Client: The target is a polyketide cyclase/dehydrase/lipid transport protein from Actinomycetes.

Target sequence: MSLYALQPSYLEDIPAMRHHLRTERRVNASAARAFDILATGEGQREWAHGYRSTTWYGTMPYGSATVRDIHLRWITVRERFLAWEPGRRFSFSADAMSIPLARRMIEDIIFVPLDENRCVLRWQVHLDTAAMLRPVQERIVSKTFAPMFDRFAAGLASYAESAVAQRKS

Starting binder sequence: DATKDHLLKIIKALYAQFGISSEKAKRILAMSNDELAKYIKDSGYSSPLDYLAALIDELDDEFDDD

Here is the predicted structure of the unmutated complex.
Amino acid sequence: MSLYALQPSYLEDIPAMRHHLRTERRVNASAARAFDILATGEGQREWAHGYRSTTWYGTMPYGSATVRDIHLRWITVRERFLAWEPGRRFSFSADAMSIPLARRMIEDIIFVPLDENRCVLRWQVHLDTAAMLRPVQERIVSKTFAPMFDRFAAGLASYAESAVAQRKS
Amino acid sequence: DATKDHLLKIIKALYAQFGISSEKAKRILAMSNDELAKYIKDSGYSSPLDYLAALIDELDDEFDDD
């Protein structure tokens, strides 16, 4: 499997990127629990559309600078963590992809506690498309990328709420 | 060239993401890049980019219910 290198990015690069996507969802689960589901990969085969597997590089404990490959049905993405703040922030740069969709991309996922049992999940994605996609960049971002990330956020939220109900019952 | 091949891979990725149960998607995903390029030309598009633009609009319509 060959991966195409992207431009490695850092959180301070976000304002210079062209496209900024954001989806927010109220979640009836704690910020800590929602973070933990993402960080451990719990239930990804159930909630992450198209998810196949994850390859982690290095040894536990994972955190900032850890690298992983996420294998989806249609793409593999190599991710390098930029923030790993339990219950608050889970952010990474997409450093390589099996399909050359972007020149650079950051996912910046924020958990905002509402109380001890509820949070707002804010899934943000910042990117420049690959140069060859420039003529269609607004369309592909709004009509394919944005719905894809919204679906991931919805899946995580639904899974987190189901798992909380199971634990309390 | 490399740009053309990349566009063809992107087209296939969209079919894989959004159209797995479609017979058309299955046919497209079974093609080589050369076969897909010929299919696009034979379908009346001047380029893979023009095909991709049309595909994006078609997929948007198919996901209104989700």
């Amino acid at each position: 499997m060959s991966l195409y290198a992207l431009q490695p990015s850092y959180l301070e690069d976000i304002p210079a990127m062209r496209h900024h996507l954001r989806t927010e969802r109220r979640v009836n689960a704690s910020a800590a629990r929602a973070f933990d589901i993402l960080a451990t990969g719990e239930g990804q085969r159930e909630w992450a559309h198209g998810y196949r597997s994850t390859t982690w590089y290095g040894t536990m404990p994972y955190g900032s600078a850890t690298v992983r490959d996420i294998h989806l049905r249609w793409i593999t993405v190599r991710e390098r963590f930029l923030a790993w703040e339990p219950g608050r922030r889970f952010s990474f740069s997409a450093d390589a992809m099996s399909i050359p969709l972007a020149r650079r991309m950051i996912e910046d996922i924020i958990f905002v506690p509402l109380d001890e049992n509820r949070c707002v999940l804010r899934w943000q994605v910042h990117l420049d498309t690959a140069a060859m996609l420039r003529p269609v960049q607004e369309r592909i971002v709004s009509k394919t990328f944005a719905p894809m990330f919204d679906r991931f956020a919805a899946g995580l939220a639904s899974y987190a709420e189901s798992a909380v109900a199971q634990r309390k019952s | 060239d490399a740009t053309k091949d990349h566009l063809l891979k992107i087209i296939k990725a969209l079919y894989a993401q959004f159209g797995i149960s479609s017979e058309k998607a299955k046919r497209i995903l079974a093609m080589s890049n050369d076969e897909l390029a010929k299919y696009i030309k034979d379908s009346g598009y001047s380029s893979p980019l023009d095909y991709l633009a049309a595909l994006i609009d078609e997929l948007d319509d198919e996901f209104d219910d989700d």

Consultant: All structures and binding effects here are computational predictions, with no experimental measurements behind them.

Client: Can you tell me whether aspartate in place of the binder's His6, with methionine in place of Leu49, damages the interface?

Consultant: No, predicted binding improves, and this variant becomes the baseline. Asp6, in the first helix, keeps histidine's packing against the target's Tyr4, Pro100 and Met132 and adds a hydrogen bond to Tyr4. Met49, in the fourth helix, meets the target's Pro135 and Val136 just as leucine does. The new hydrogen bond is a plausible cause, but neither substitution is tested alone.

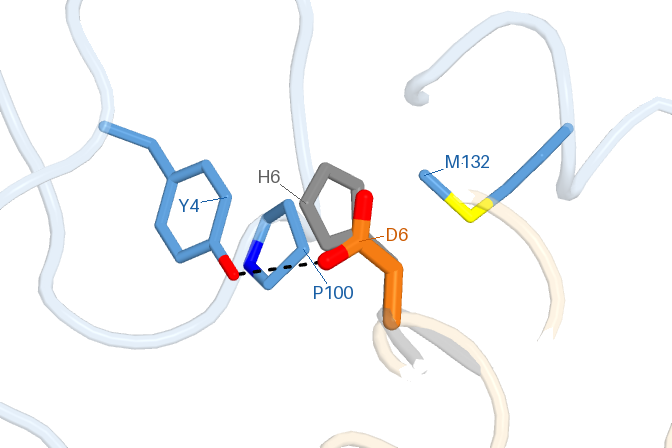
Aspartate in place of His6 near the target's Tyr4, Pro100 and Met132, with the old side chain gray, the new one orange and target residues blue. In every panel, a dashed line is a polar contact in that particular model; the text goes by what most predictions agree on, which may be fewer bonds.

Client: With histidine in place of Leu7 and glutamine in place of Ala13, would binding suffer?

Consultant: Yes, severely: the prediction no longer settles on a reliable binding position. In the baseline, these first-helix residues lie against the target's Met132 and Ile99, respectively. Polar groups may suit those greasy surfaces poorly, and glutamine needs more room than alanine, but either substitution could be responsible.

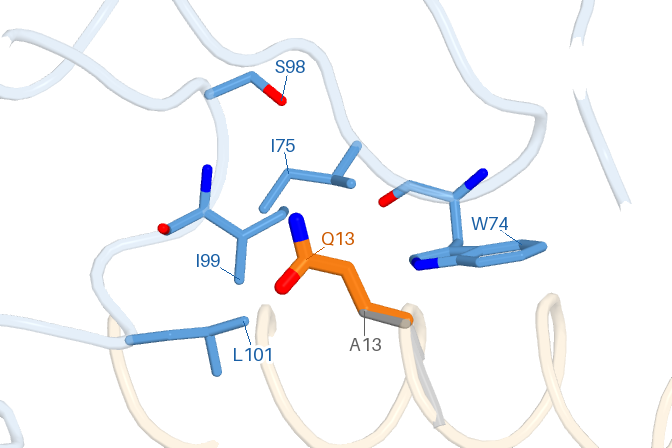
Glutamine in place of Ala13, overlaid on the baseline's pose, near the target's Trp74, Ile99 and Leu101.

Client: Any binding benefit from methionine in place of Ile10 and threonine in place of Phe18?

Consultant: None, the pair is a large predicted liability. Ile10 nestles against the target's Ile99, Leu101 and Leu133; methionine keeps the leucines but trades Ile99 for Pro100 and Met132. Thr18 loses phenylalanine's contact with the target's Thr144. Elsewhere, the binder's Asp6 stops packing on the target's Tyr4, Ala13 leaves Ile99, and Asp60 loses a salt bridge to Lys143. The helix may be sitting differently, though I cannot say which substitution is to blame.

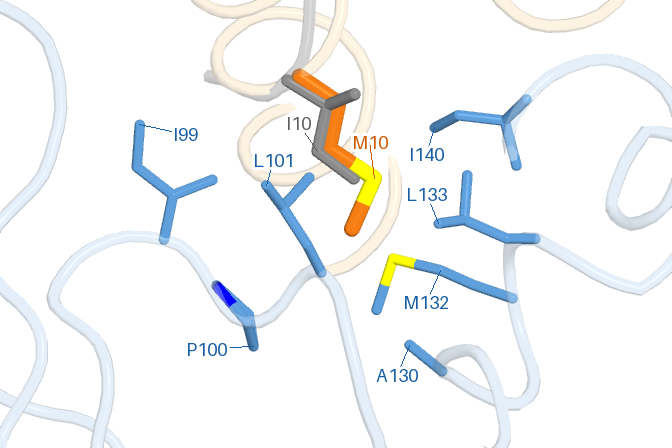
Methionine in place of Ile10 among the target's Ile99, Pro100, Leu101, Met132 and Leu133.

Client: Does valine in place of Ile10 damage the interface?

Consultant: No, binding is predicted to hold, and the baseline stays. Valine is one carbon smaller and no longer reaches the target's Ile99, but still touches Leu101 and Leu133. Covering those leucines with a branched, nonpolar side chain seems sufficient.

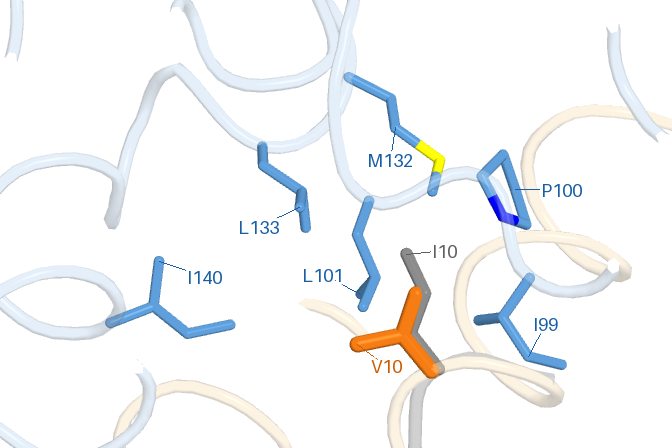
Valine in place of Ile10 near the target's Ile99, Leu101 and Leu133.

Client: If we put glutamate in place of Ile10, would binding suffer?

Consultant: Yes, predicted binding suffers greatly, and no dependable docked arrangement emerges. Isoleucine's neighbours on the target, Ile99, Leu101 and Leu133, have hydrocarbon side chains. A carboxylate buried there would probably shed its water without finding a polar partner, so this position appears far more sensitive to charge than to a little trimming.

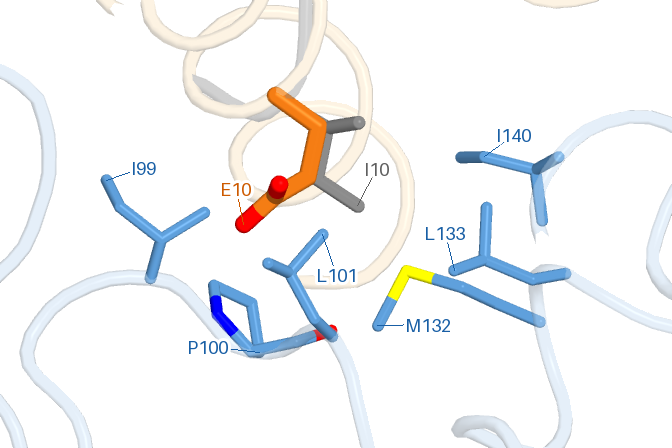
Glutamate in place of Ile10, overlaid on the baseline's pose, near the target's Ile99, Leu101 and Leu133.

Client: Is anything gained from tyrosine in place of both Asp6 and Met49?

Consultant: No, modelled binding is much worse. Tyr6 hydrogen-bonds to the backbone of the target's Pro100 and reaches Ala130 and Leu133, but abandons Tyr4. Tyr49 keeps the target's Pro135 and loses Val136. The binder's Leu7 and Ala13 also come away from the target's Met132 and Ile99, and Asp57 loses its salt bridge to Lys143. One or both bulky rings may be displacing the helices.

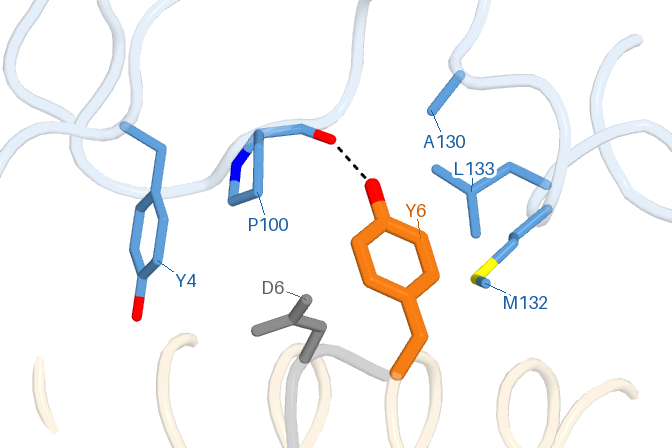
Tyrosine in place of Asp6 near the target's Tyr4, Pro100, Ala130, Met132 and Leu133.

Client: Can you say whether serine in place of Ala16 harms the interface?

Consultant: Predicted binding is about the same, so alanine stays. Either residue, late in the first helix, touches the target's Trp74 and makes a backbone hydrogen bond with Arg73, which may explain why the side chain matters little. The binder's Gln17 gains a backbone hydrogen bond with the target's His49, to no evident advantage.

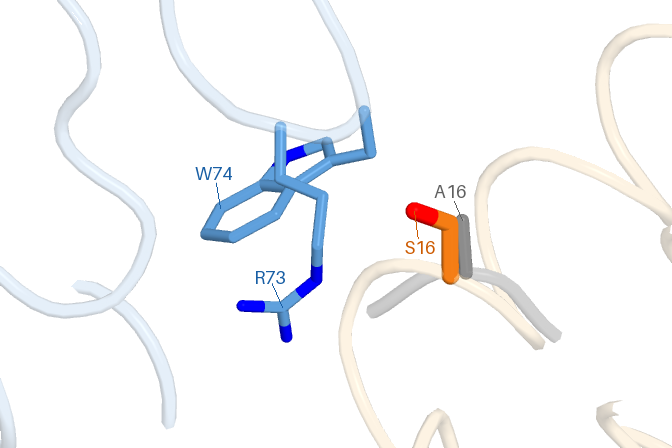
Serine in place of Ala16 beside the target's Arg73 and Trp74.

Client: Would binding suffer with leucine in place of Ile56?

Consultant: No, it is predicted to improve, and this becomes the baseline. Both residues, in the fourth helix, rest against the target's helical Val136, Arg139 and Ile140. Isoleucine also packs against Lys143, whereas leucine makes a backbone hydrogen bond with it, and the binder's Ile10 now reaches the target's Pro100. Leucine branches farther from the backbone and favors helices more, which may let the binder sit more snugly.

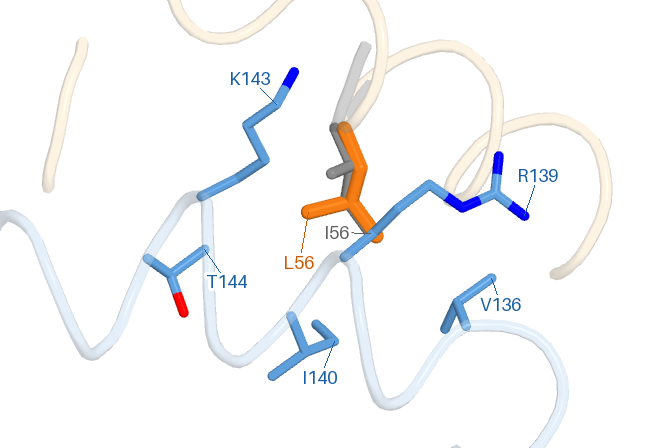
Leucine in place of Ile56 near the target's Val136, Arg139, Ile140 and Lys143.

Client: Any benefit from lysine in place of Arg27 and alanine in place of Pro48?

Consultant: No predicted benefit and no harm, so neither is kept. Position 27 in the binder's second helix and position 48 in its fourth make no lasting contact with the target, before or after.

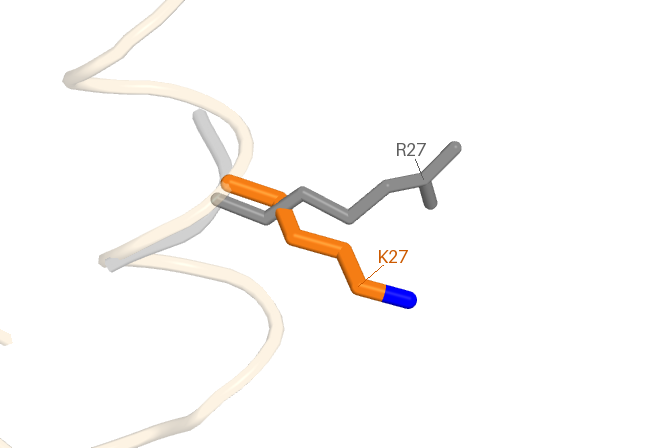
Lysine in place of Arg27, with no target residue close enough to draw.

Client: Do proline in place of Ile20 and isoleucine in place of Leu56 damage the interface?

Consultant: Yes, predicted binding suffers. Pro20, in the loop after the first helix, loses isoleucine's contact with the target's Arg73, and Ile56 gives up the backbone hydrogen bond with Lys143. The binder's Gln17 gains the target's Met148, but Ile10 loses Ile99 and Pro100, and Ala13 also leaves Ile99. Since Ile56 reverses an earlier gain, proline's own cost is unclear.

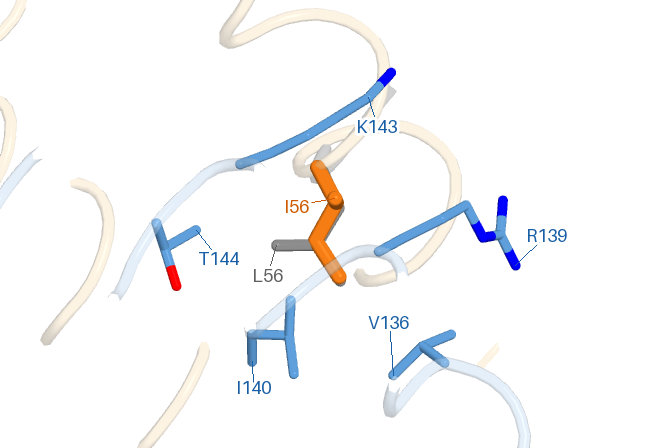
Isoleucine in place of Leu56 near the target's Val136, Arg139, Ile140 and Lys143.

Client: With only alanine in place of Pro48, would binding suffer?

Consultant: No, it is expected to hold steady, and the baseline is unchanged. Neither residue engages the target, and proline's rigid ring seems unnecessary for positioning the neighbouring Met49.

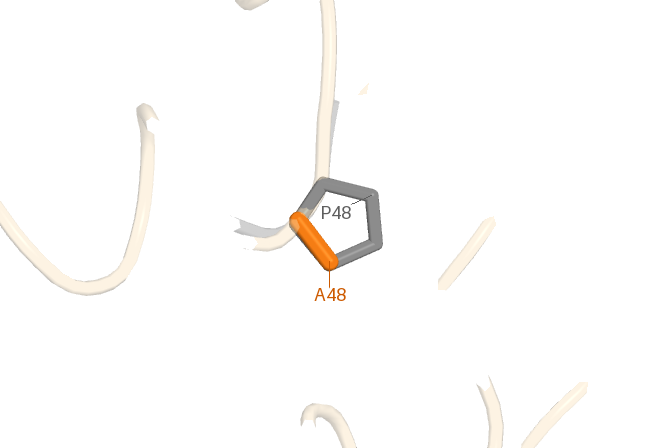
Alanine in place of Pro48, with no target residue within drawing range.

Client: Any binding benefit from lysine in place of Ala2 and isoleucine in place of Leu59?

Consultant: The prediction shows neither benefit nor harm, so we keep the baseline. Position 2, at the start of the first helix, has no consistent target contact either way. Leu59 leans on the target's Lys143, while isoleucine only grazes Lys143 and Thr144, suggesting that this fourth-helix contact contributes little.

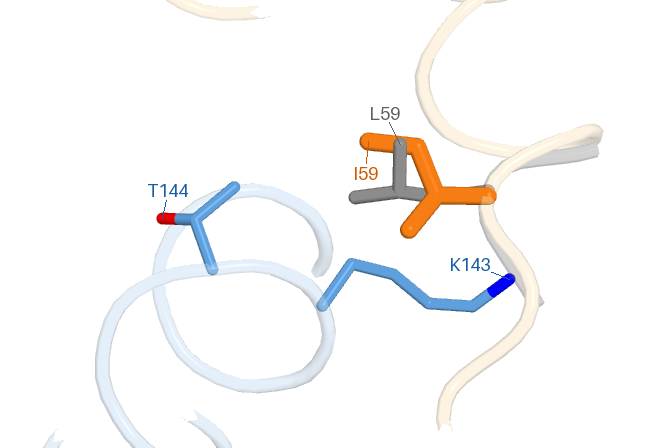
Isoleucine in place of Leu59 beside the target's Lys143 and Thr144.

Client: Now that the baseline has Leu56, does valine in place of Ile10 damage the interface?

Consultant: No, modelled binding holds again, and isoleucine stays. Valine gives up the target's Ile99 and Pro100 while retaining Leu101 and Leu133. Those leucines look like this position's main partners, and the Pro100 contact probably does not explain the gain from Leu56.

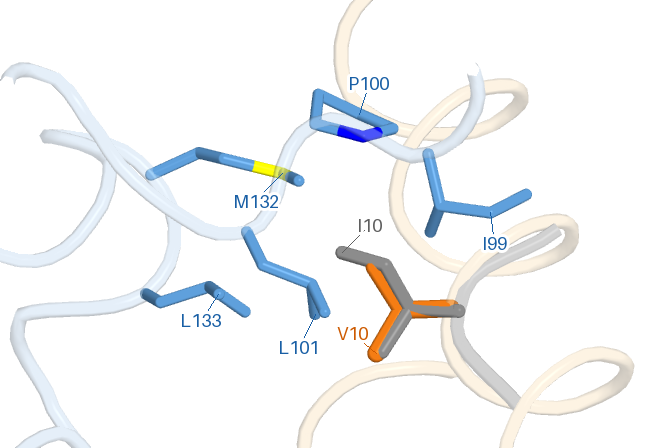
Valine in place of Ile10 near the target's Ile99, Pro100, Leu101 and Leu133.

Client: If we put glutamate in place of Gln17 and valine in place of Leu56, would binding suffer?

Consultant: Yes, the predicted loss is large. Glu17, in the first helix, loses glutamine's backbone hydrogen bond with the target's Arg73, but hydrogen-bonds to Trp74, touches Met148 and forms a salt bridge with Arg151. The shorter Val56 loses the target's Val136 and the backbone bond with Lys143. The binder's Thr3, Ile10 and Ala16 also part from the target's Met132, Ile99 and Trp74, respectively. Either substitution may be at fault, but the new polar bonds evidently do not compensate.

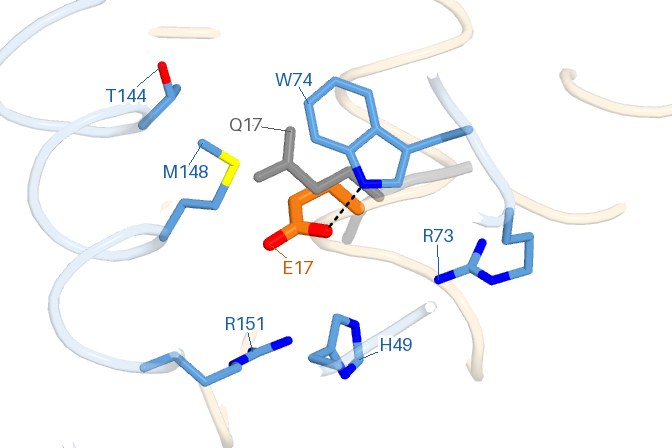
Glutamate in place of Gln17 near the target's Arg73, Trp74, Met148 and Arg151.

Client: Is there a benefit from phenylalanine in place of Gln17 and threonine in place of Asp60?

Consultant: None, they are a predicted liability. Phe17 lies against the target's His49, Trp74 and Met148, and its backbone hydrogen bond moves from Arg73 to His49. Thr60, in the fourth helix, loses aspartate's faint contact with the target's Lys143. Removing a negative charge near that lysine could matter, as could losing the Arg73 bond; the contacts do not settle it.

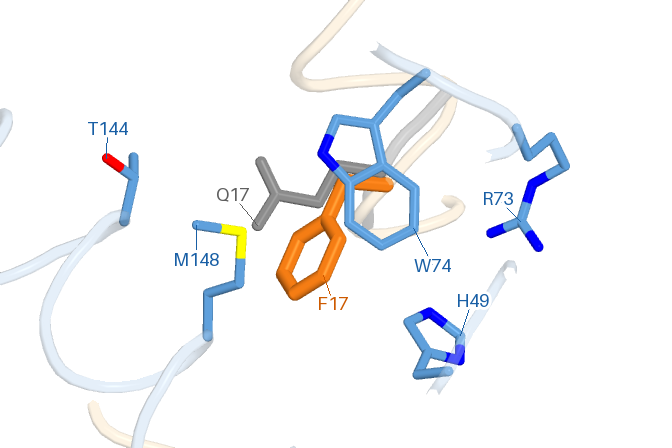
Phenylalanine in place of Gln17 near the target's His49, Arg73, Trp74 and Met148.

Client: Can you tell me whether phenylalanine in place of Thr3 and glutamate in place of Ala16 hurt the interface?

Consultant: Binding is predicted to hold, and neither is adopted. Phe3, early in the first helix, meets the target's Met132 as threonine does. Glu16 keeps the Trp74 contact and the backbone hydrogen bond with Arg73, but forms no salt bridge with that arginine. As with serine, the backbone seems to matter more than the side chain.

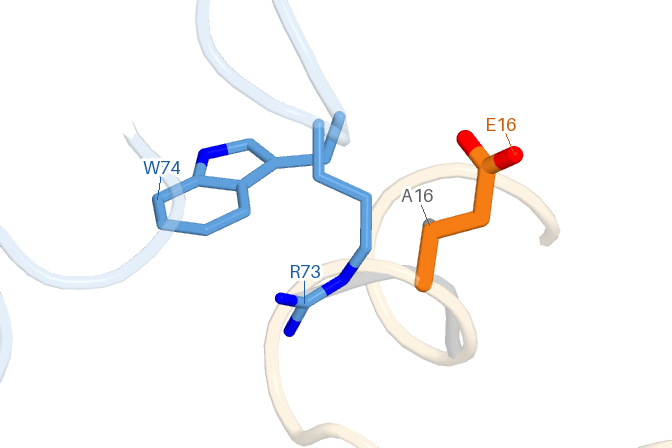
Glutamate in place of Ala16 beside the target's Arg73 and Trp74.

Client: Would binding suffer with threonine in place of Ser32?

Consultant: No, computed binding holds steady, and serine stays. This binder loop position makes no sustained target contact with either residue, so the extra methyl group has little to act on.

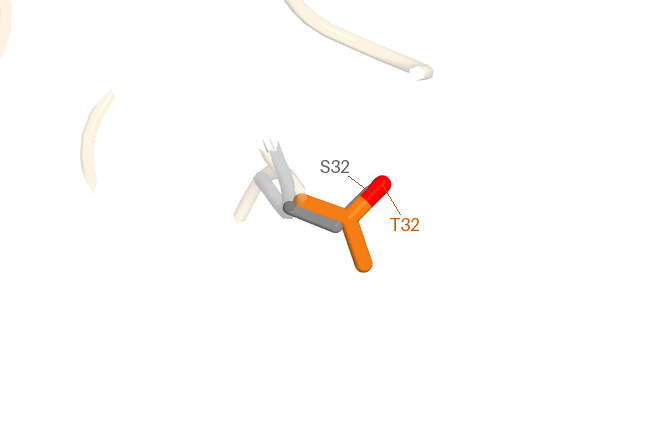
Threonine in place of Ser32, with no target residue near enough to show.

Client: Any benefit from lysine in place of Ala2 by itself?

Consultant: No predicted benefit and no harm, so the baseline stands. Lysine brushes the target's Tyr4, which alanine does not, but a flexible side chain at the end of a helix probably gains little from so light a touch.

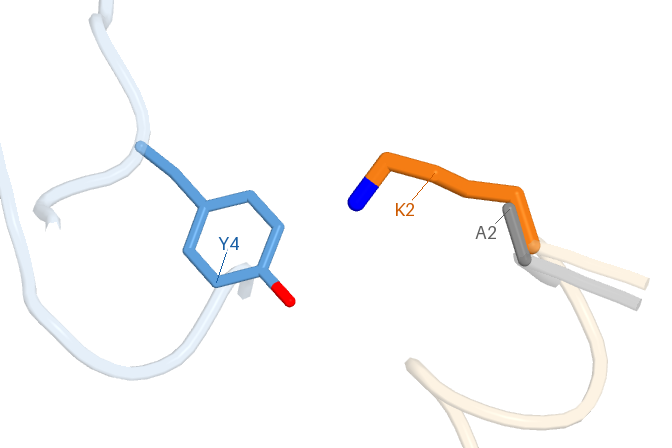
Lysine in place of Ala2 near the target's Tyr4.

Client: Does lysine in place of Leu56 damage the interface?

Consultant: Yes, predicted binding suffers badly. Lysine loses the target's Val136, Arg139 and Ile140, and merely packs against Lys143 without the backbone bond. The binder's Asp6 stops packing on the target's Tyr4, Lys9 loses its hydrogen bond to that tyrosine, and Ile10 leaves Pro100. New contacts from Ala13 and Gln17 to the target's Trp74, and from Gln17 to Met148, do not make up for this. A positive charge probably suits neither the nonpolar patch nor the flanking Arg139 and Lys143.

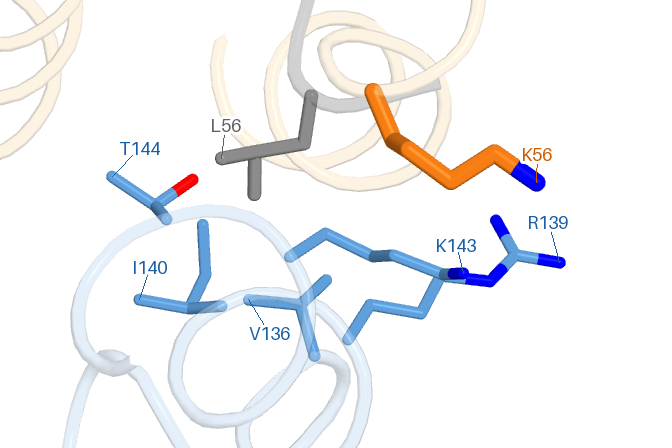
Lysine in place of Leu56 near the target's Val136, Arg139, Ile140 and Lys143.

Client: Which design comes out best overall?

Consultant: The baseline carrying Asp6, Met49 and Leu56. Its predicted binding is far better than the starting design's, and its interface is modelled with confidence.

Final binder sequence: DATKDDLLKIIKALYAQFGISSEKAKRILAMSNDELAKYIKDSGYSSPMDYLAALLDELDDEFDDD

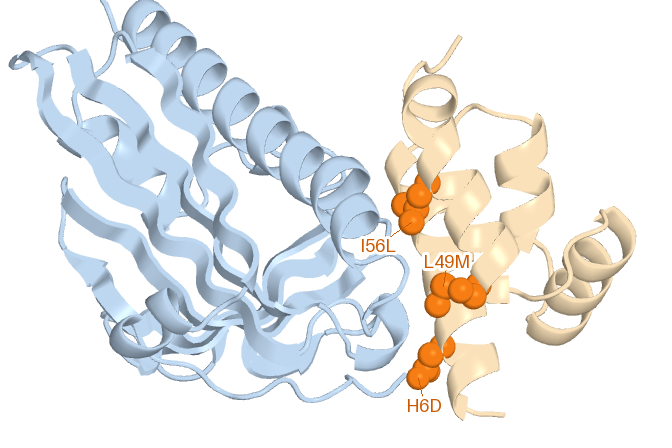
The whole final complex, with the target pale blue, the binder pale orange and side chains that differ from the start as orange spheres.

Client: What does this target want from a binder?

Consultant: The predictions favor nonpolar side chains of the right shape on the binder's first and fourth helices. Position 10 needs something like isoleucine or valine against the target's Leu101 and Leu133, and position 56 does best with leucine against Val136, Arg139 and Ile140. Supporting contacts run from the binder's Leu7 to the target's Met132, Ala13 to Ile99, Leu14 and Phe18 to Thr144, and Met49 to Pro135 and Val136.

Around those, the favored design has polar links: the binder's Asp6 and Lys9 hydrogen-bond to the target's Tyr4, Ala16 and Gln17 make backbone bonds with Arg73, and Asp57 pairs with Arg139. Binder positions 2, 3, 16, 27, 32, 48 and 59 tolerate the substitutions tried.

The clearest things to avoid are glutamate at position 10 and lysine at 56. With less certainty, because they come in pairs, the predictions also disfavor polar residues at 7 and 13, tyrosines at 6 and 49, methionine at 10 with threonine at 18, and the variants that replace Gln17 or Ile20. New hydrogen bonds or salt bridges do not rescue predicted binding in the variants that lose hydrophobic packing across both helices.